# Fitting a minibinder to a helical face of FliJ

The site on the flagellar protein FliJ from Sanguibacter poses a problem of mixed chemistry. It is a helical surface where small alanines and serines lie among acidic residues and arginines, so a binder has to cover shallow nonpolar patches while accommodating the charges beside them. All structures and binding outcomes here come from computation rather than measurement.

Target sequence: MSRQFRLASLLRVRKVQEDEAASQLASANREVSEARERTARASARLAGSTLDGSVPVGVWHAITASRAAMRRELEDAQSLVSARCAARDEAERVWLEARGRVRTFERLEEQHDAQVAADELAEEQKSLDEVAGRRPATYEQEEQG

Starting minibinder, 79 residues: SDEELEELRRLKEELLEEIRREVRRRLEAGESQGVIEEAIFKAVKRRYRGNEFPSTLLVFAARSAPQVVRELEEEAARR

Here is the predicted structure of the unmutated complex.
Amino acid sequence: MSRQFRLASLLRVRKVQEDEAASQLASANREVSEARERTARASARLAGSTLDGSVPVGVWHAITASRAAMRRELEDAQSLVSARCAARDEAERVWLEARGRVRTFERLEEQHDAQVAADELAEEQKSLDEVAGRRPATYEQEEQG
Amino acid sequence: SDEELEELRRLKEELLEEIRREVRRRLEAGESQGVIEEAIFKAVKRRYRGNEFPSTLLVFAARSAPQVVRELEEEAARR
Repeated sequence: MSRQFRLASLLRVRKVQEDEAASQLASANREVSEARERTARASARLAGSTLDGSVPVGVWHAITASRAAMRRELEDAQSLVSARCAARDEAERVWLEARGRVRTFERLEEQHDAQVAADELAEEQKSLDEVAGRRPATYEQEEQG
Repeated sequence: SDEELEELRRLKEELLEEIRREVRRRLEAGESQGVIEEAIFKAVKRRYRGNEFPSTLLVFAARSAPQVVRELEEEAARR
């Protein structure tokens, strides 16, 4: 397999990997947002369940138990935010690494294409010189001299 | 390289099995989803700190753990 086929094939694979990493990062960002919304709702529920000091003792105990459950739910939601943010940070690292590899390969491909184009131009000029006169002798050099 | 991709696949398979075992243990201990996911992420980060693919394995674990939690919760509910 030629070097050109290998380079183009590697770039295609790296672009697929970058696209996959970008998709995972987008999903991670949505999951962070969703976890934060869940935390906000849990926090609002707990804040809205404030205890009025004029309730009967049995009602007081029921409200206190309900608030304890809401507090546990809030703590779980906060743990989820922490986990999703950490995951988002790692997905960003993966994406940046994949993007860097694509960029590096894009530069190598551009250099290769430029070299191929230069080589093709040089070969075309050589062929034209052979046809045009069985090559001008040193005629052009003497006039410049 | 192909060799790196195969090693990564092997590590992911091993890690998924470990995640399943750990999630089952923690669910049986009564831990909630958020606590379990945070614990899994921290454990994987510690275990693979010196590995060649630390961020990739962490992303894999972060995506796998919620799925495993749901799967095992559904399994328990059928009993």

In the starting model, binder Ser32 and Gly34 hydrogen-bond to target Asp76. Along the binder's second helix, Glu37 forms a salt bridge with target Arg84, Glu38 hydrogen-bonds to target Ser79 and Ser82, and Phe41 covers target Ala86, Ala87 and Glu90. The third helix gathers Ser55, Leu58 and Val59 around target Glu90, and sets Ala62 against target Ala87. Each round makes replacements in the binder, working from the best design so far.

## Round 1: Ser1 and Gly34

With tyrosine in place of Ser1 and leucine in place of Gly34, predicted binding is far worse than that of the starting design. Ser1 has no steady contact, whereas Gly34 makes a backbone hydrogen bond to target Asp76. The variant cannot be placed reliably on the target. A leucine side chain may obstruct that close approach, although the two replacements are not tested separately.

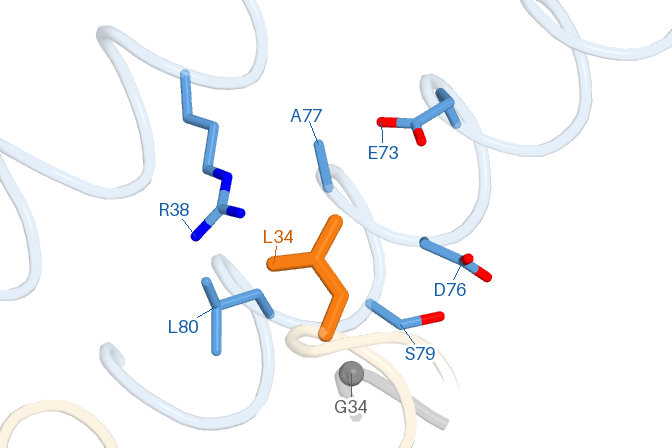
Leucine (orange) in place of Gly34 (gray), with target residues including Asp76, Ser79 and Leu80 in blue. Each close-up shows one of several predicted models, with close polar atoms joined by dashes; the discussion ignores those that don't recur across predictions.

## Round 2: Ser55

In the variant with aspartate in place of Ser55, the modelled interaction is greatly weakened. The serine hydrogen-bonds to target Glu90, and with aspartate no convincing complex forms. The likely reason is that a hydrogen-bond donor has given way to a carboxylate facing another carboxylate.

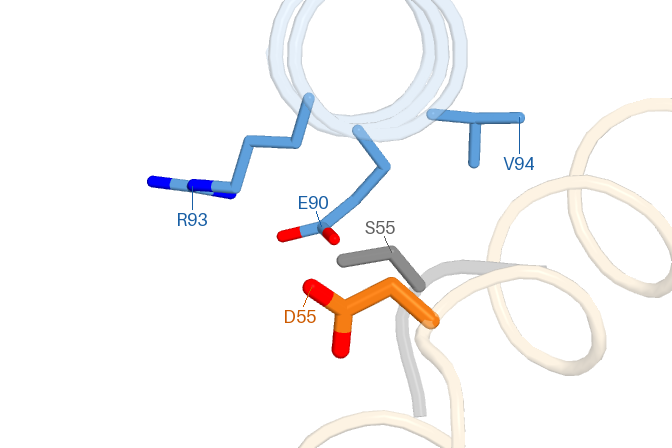
Aspartate in place of Ser55, overlaid on the earlier pose beside target Glu90, Arg93 and Val94.

## Round 3: Ser32

As far as predicted binding goes, glutamate in place of Ser32 is highly detrimental. This loop serine rests against target Asp76 and hydrogen-bonds to it, while the variant has no well-defined binding position. Glutamate probably brings both excess length and a repelling charge.

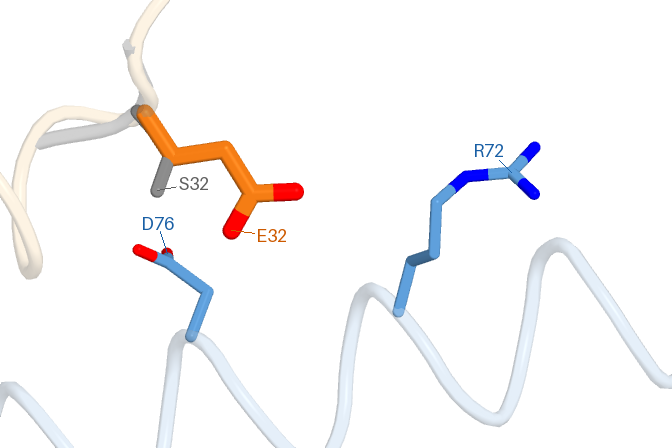
Glutamate in place of Ser32, superimposed on the earlier pose with target Arg72 and Asp76.

## Round 4: Glu37 and Phe41

With aspartate in place of Glu37 and methionine in place of Phe41, computed binding is far worse than that of the best design so far. The original residues supply the salt bridge to target Arg84 and the cover over target Ala86, Ala87 and Glu90. Docking now becomes uncertain. A shorter acid may not reach the arginine, and a flexible methionine may cover the alanines less well than a flat ring.

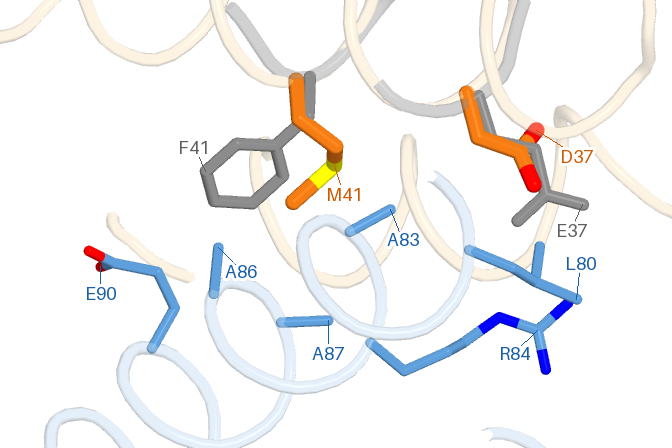
Aspartate in place of Glu37 and methionine in place of Phe41, overlaid on the earlier pose near target Arg84, Ala86, Ala87 and Glu90.

## Round 5: Phe41 and Thr56

In the variant with valine in place of Phe41 and tyrosine in place of Thr56, the predicted interaction is much weaker. Thr56, on the third helix, only grazes target Val94, and no dependable complex shows what tyrosine does there. Valine is plausibly too short to cover the patch under Phe41, but either replacement could be responsible.

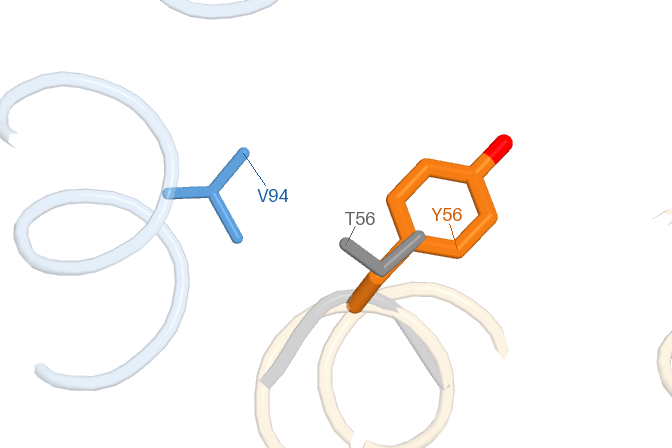
Tyrosine in place of Thr56, set on the earlier pose next to target Val94.

## Round 6: Glu37 and Val59

For binding the target, arginine in place of Glu37 with proline in place of Val59 is predicted to be severely detrimental. Glu37 pairs with target Arg84, and Val59 lies against target Glu90 and Ala91. The variant finds no settled position. Arginine could turn attraction into repulsion, and proline could distort the third helix where it meets the target.

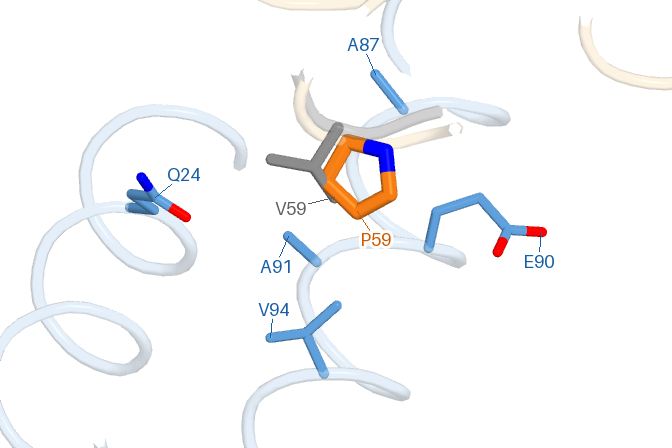
Proline in place of Val59, overlaid on the earlier pose near target Ala87, Glu90, Ala91 and Val94.

## Round 7: Ser1 and Leu58

With asparagine in place of Ser1 and tyrosine in place of Leu58, predicted binding is worse than that of the best design so far. Leu58 leans on target Glu90, and the variant's placement is unreliable. Since Ser1 has no lasting contact, a poor fit of the larger ring is the likelier cause.

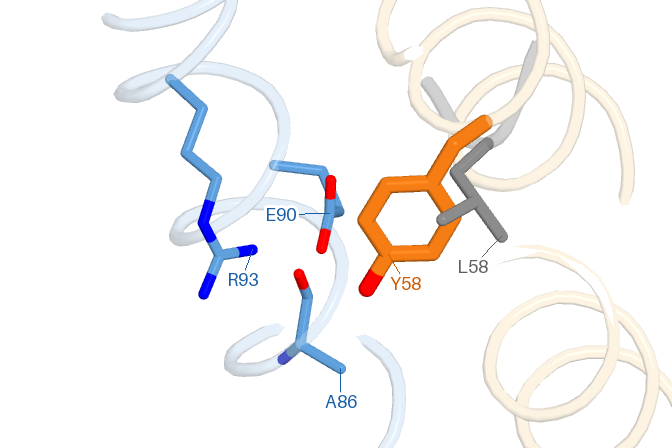
Tyrosine in place of Leu58, superimposed on the earlier pose with target Ala86, Glu90 and Arg93.

## Round 8: Val35 and Ser55

In the variant with serine in place of Val35 and aspartate in place of Ser55, the computed interaction is sharply weakened. Val35, on the second helix, only brushes target Asp76 and Ser79, and no credible complex emerges after the change. Aspartate near target Glu90 is damaging by itself in round 2, so little can be learned about position 35.

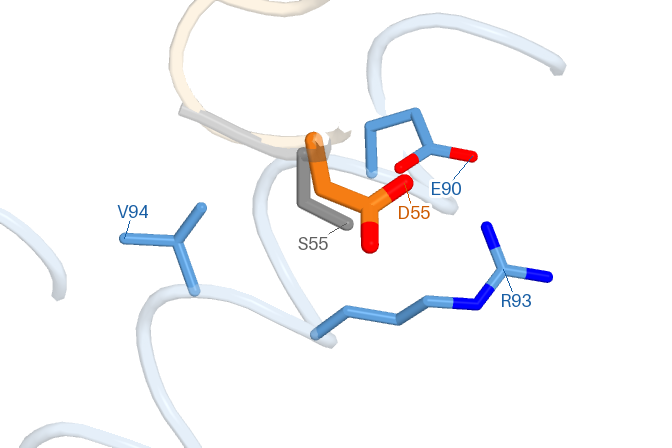
Aspartate in place of Ser55, set on the earlier pose with target Glu90, Arg93 and Val94.

## Round 9: Glu17 and Ser55

As far as predicted binding goes, proline in place of Glu17 with histidine in place of Ser55 is beneficial. Histidine keeps the hydrogen bond to target Glu90 and adds packing against target Arg93, as suits a ring that offers both a donor and a flat face. Binder position 17, in the first helix, has no steady contact before or after. Histidine is therefore the more plausible source of the gain, though it is not isolated. Both replacements are carried forward.

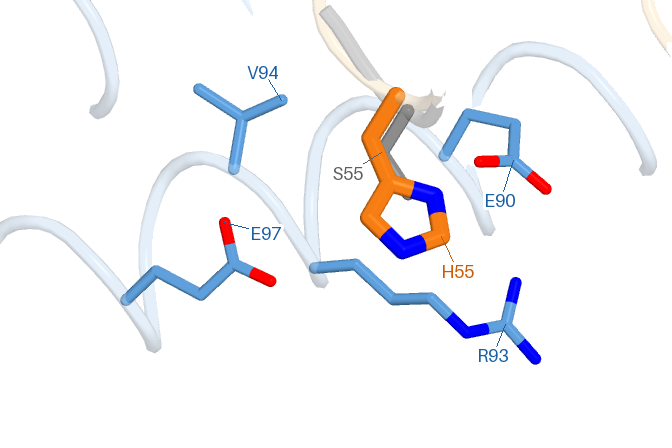
Histidine in place of Ser55, with target Glu90, Arg93, Val94 and Glu97.

## Round 10: Glu37 and Leu58

With tyrosine in place of Glu37 and histidine in place of Leu58, modelled binding is far worse than that of the round 9 design. The replacements remove the charge that pairs with target Arg84 and the aliphatic group beside target Glu90. Either loss could explain why the binder no longer docks convincingly.

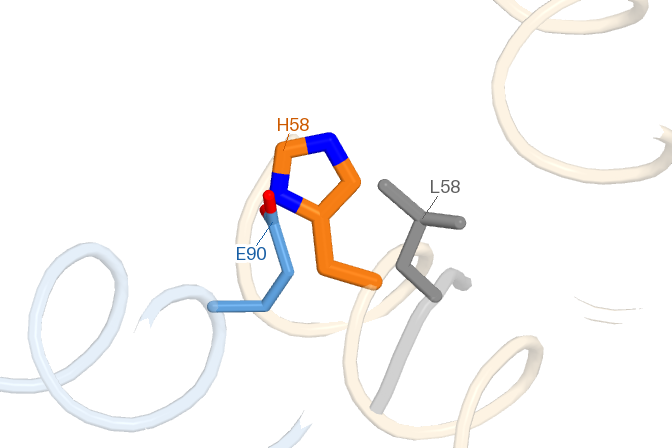
Histidine in place of Leu58, overlaid on the earlier pose beside target Glu90.

## Round 11: Phe41 and Thr56

In the variant with arginine in place of Phe41 and isoleucine in place of Thr56, the predicted interaction is greatly weakened. Beforehand, Phe41 covers target Ala86 and Glu90 while Thr56 skims target Val94. Afterwards, the arrangement is uncertain. Arginine might be expected to attract that glutamate, but it is probably a poor substitute for nonpolar cover. The isoleucine's share is unknown.

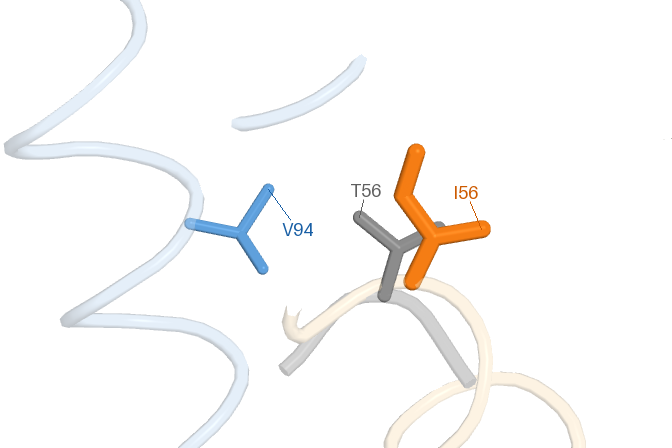
Isoleucine in place of Thr56, superimposed on the earlier pose near target Val94.

## Round 12: Gln33 and His55

For binding the target, methionine in place of Gln33 with phenylalanine in place of His55 is computed to be strongly detrimental. Gln33, early in the second helix, lightly touches target Arg38, Asp76, Leu80 and Arg84, while His55 engages target Glu90 and Arg93. The variant lacks a trustworthy placement. Phenylalanine keeps a ring but, like aspartate, offers no side-chain donor, which suggests that the hydrogen bond matters. Methionine may also contribute.

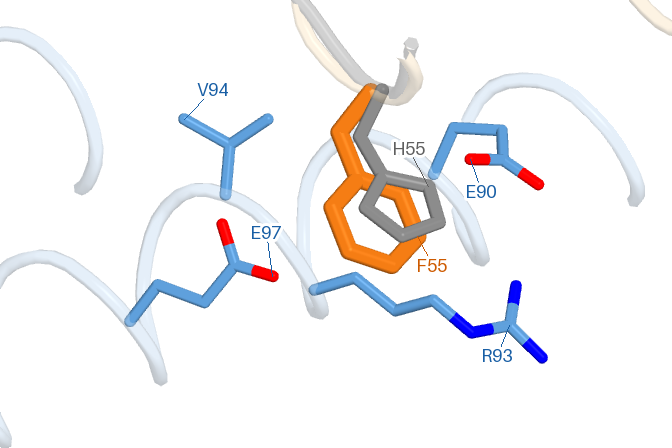
Phenylalanine in place of His55, set on the earlier pose near target Glu90 and Arg93.

## Round 13: Ser32 and Glu37

With lysine in place of Ser32 and aspartate in place of Glu37, predicted binding is far worse than that of the best design so far. The original residues bond to target Asp76 and Arg84, respectively, and the variant gives no clear complex. Lysine complements the target's acid but, like glutamate in round 3, may be too long here. The shortened acid at position 37 could equally be responsible.

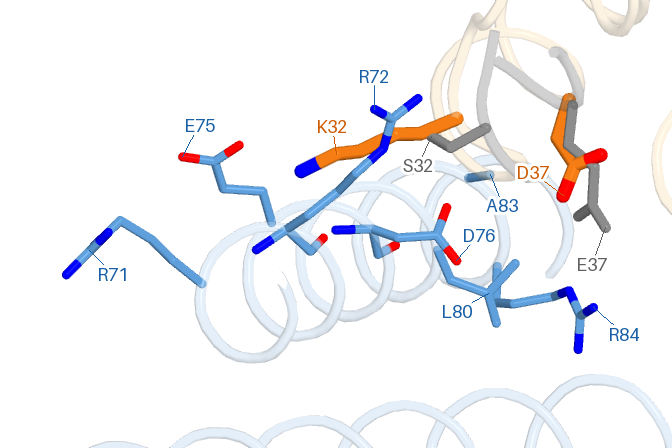
Lysine in place of Ser32 and aspartate in place of Glu37, overlaid on the earlier pose near target Arg72, Asp76 and Arg84.

## Round 14: Pro66

In the variant with lysine in place of Pro66, the modelled interaction is strengthened. The proline, in the third helix, hardly reaches target Arg84. Lysine lies against target Glu31 and Arg84 and forms a salt bridge with the glutamate, which apparently outweighs the nearby like charge of the arginine. Removing proline may also steady the helix. Lys66 is carried forward.

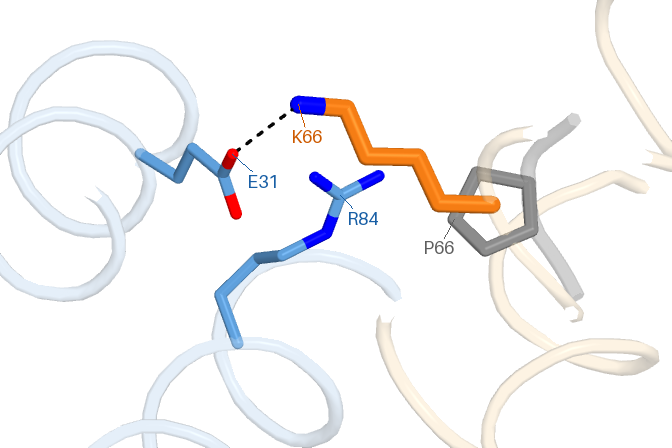
Lysine in place of Pro66, with target Glu31 and Arg84.

## Round 15: Leu58

As far as predicted binding goes, arginine in place of Leu58 is highly detrimental. Leucine sits against target Glu90, yet offering that acid a positive partner leaves the binder without a reliable position. Together with the tyrosine and histidine variants, this suggests a need for compact, nonpolar packing. Target Arg93 may also repel the new charge.

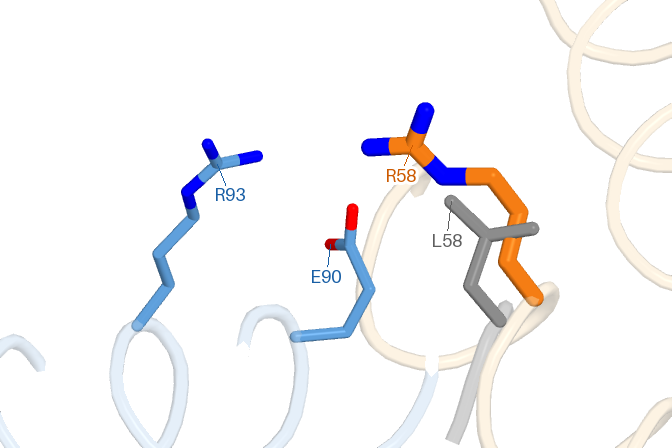
Arginine in place of Leu58, superimposed on the earlier pose with target Glu90 and Arg93.

## Round 16: Glu38 and Thr56

With leucine in place of Glu38 and glutamate in place of Thr56, computed binding is better than that of the best design so far. Binder position 38 trades a hydrogen bond to target Ser82 for packing against target Ser82 and Ala83. Glu56 rests on target Val94, which threonine only grazed, despite approaching the like charge of target Glu97. Elsewhere, binder Gln33 gains a hydrogen bond to target Arg38, and binder Ala62 loses contact with target Ala87. Improved packing may explain the gain, but neither replacement can take sole credit. Both are carried forward.

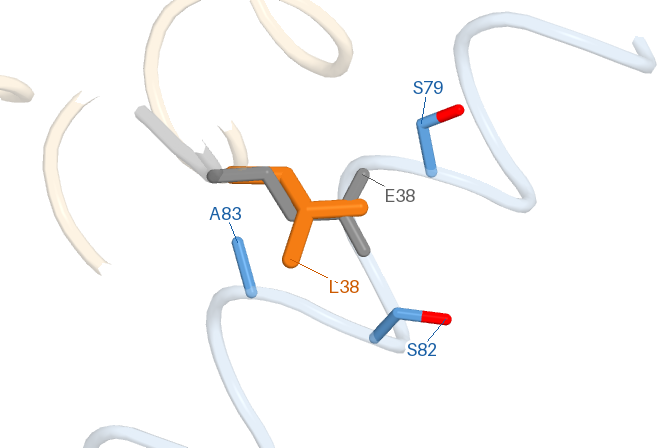
Leucine in place of Glu38, with target Ser79, Ser82 and Ala83.

## Round 17: Gln33 and Leu38

In the variant with glutamate in place of Gln33 and isoleucine in place of Leu38, the predicted interaction is weakened. Position 33 stays against target Leu80 and gains a salt bridge to target Arg84, but loses its hydrogen bonds to target Arg38 and Asp76. Isoleucine keeps the packing against target Ala83 but not Ser82. Binder Gly34 also loses its bond to target Asp76, binder Arg70 comes near target Arg84, and binder Ala62 regains target Ala87. The new salt bridge seems not to repay the disrupted hydrogen bonding.

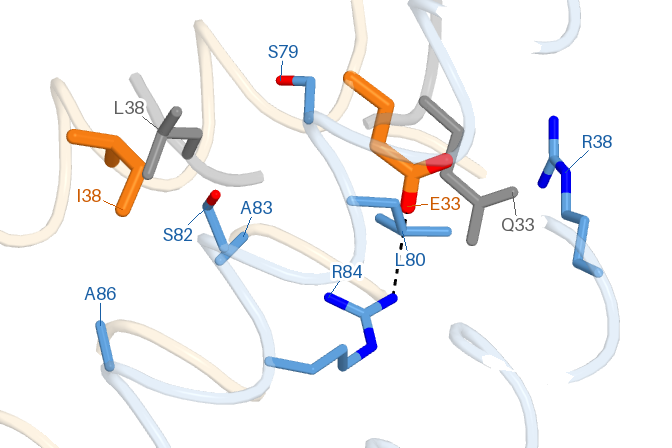
Glutamate in place of Gln33 and isoleucine in place of Leu38, with target Arg38, Leu80, Ser82, Ala83 and Arg84.

## Round 18: Leu5

For binding the target, phenylalanine in place of Leu5 is predicted to be about neutral. This first-helix leucine just brushes target Gln17, and the ring makes only glancing contact with target Arg14 and Gln17, presumably too little to matter. Leucine stays.

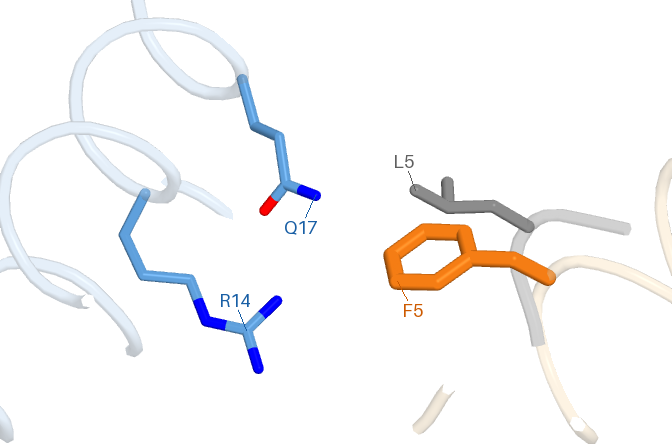
Phenylalanine in place of Leu5, with target Arg14 and Gln17.

## What this target wants from a binder

The best design overall comes from round 16 and carries Pro17, Leu38, His55, Glu56 and Lys66. Its interface is modelled with confidence, and its predicted binding is far better than that of the starting design.

Final sequence: SDEELEELRRLKEELLPEIRREVRRRLEAGESQGVIELAIFKAVKRRYRGNEFPHELLVFAARSAKQVVRELEEEAARR

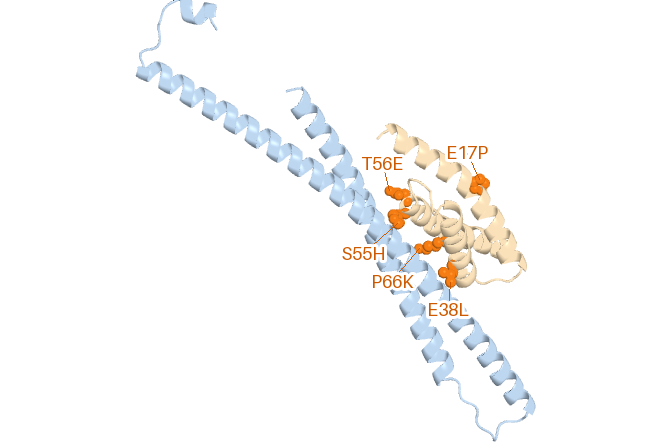
The whole final complex, with the target pale blue, the binder pale orange and the side chains that differ from the start as orange spheres.

The predictions favor small residues at binder positions 32 and 34, close to target Asp76, with Gln33 between them bonding to target Arg38. They favor nonpolar cover from binder Leu38, Phe41, Leu58 and Val59 along the target helix from Ser82 to Ala91, with binder Glu56 reaching target Val94. The preferred polar partners are a glutamate at 37 for target Arg84, a donor such as histidine at 55 for target Glu90, and a lysine at 66 for target Glu31.

Single replacements argue against an acid at binder position 32 or 55 and against arginine at 58. Paired replacements give less certain warnings against bulk at 34, proline at 59, and giving up binder Glu37 or Phe41. In these models, an opposite charge helps where it adds a new contact, but is no assured substitute for a side chain that already fits.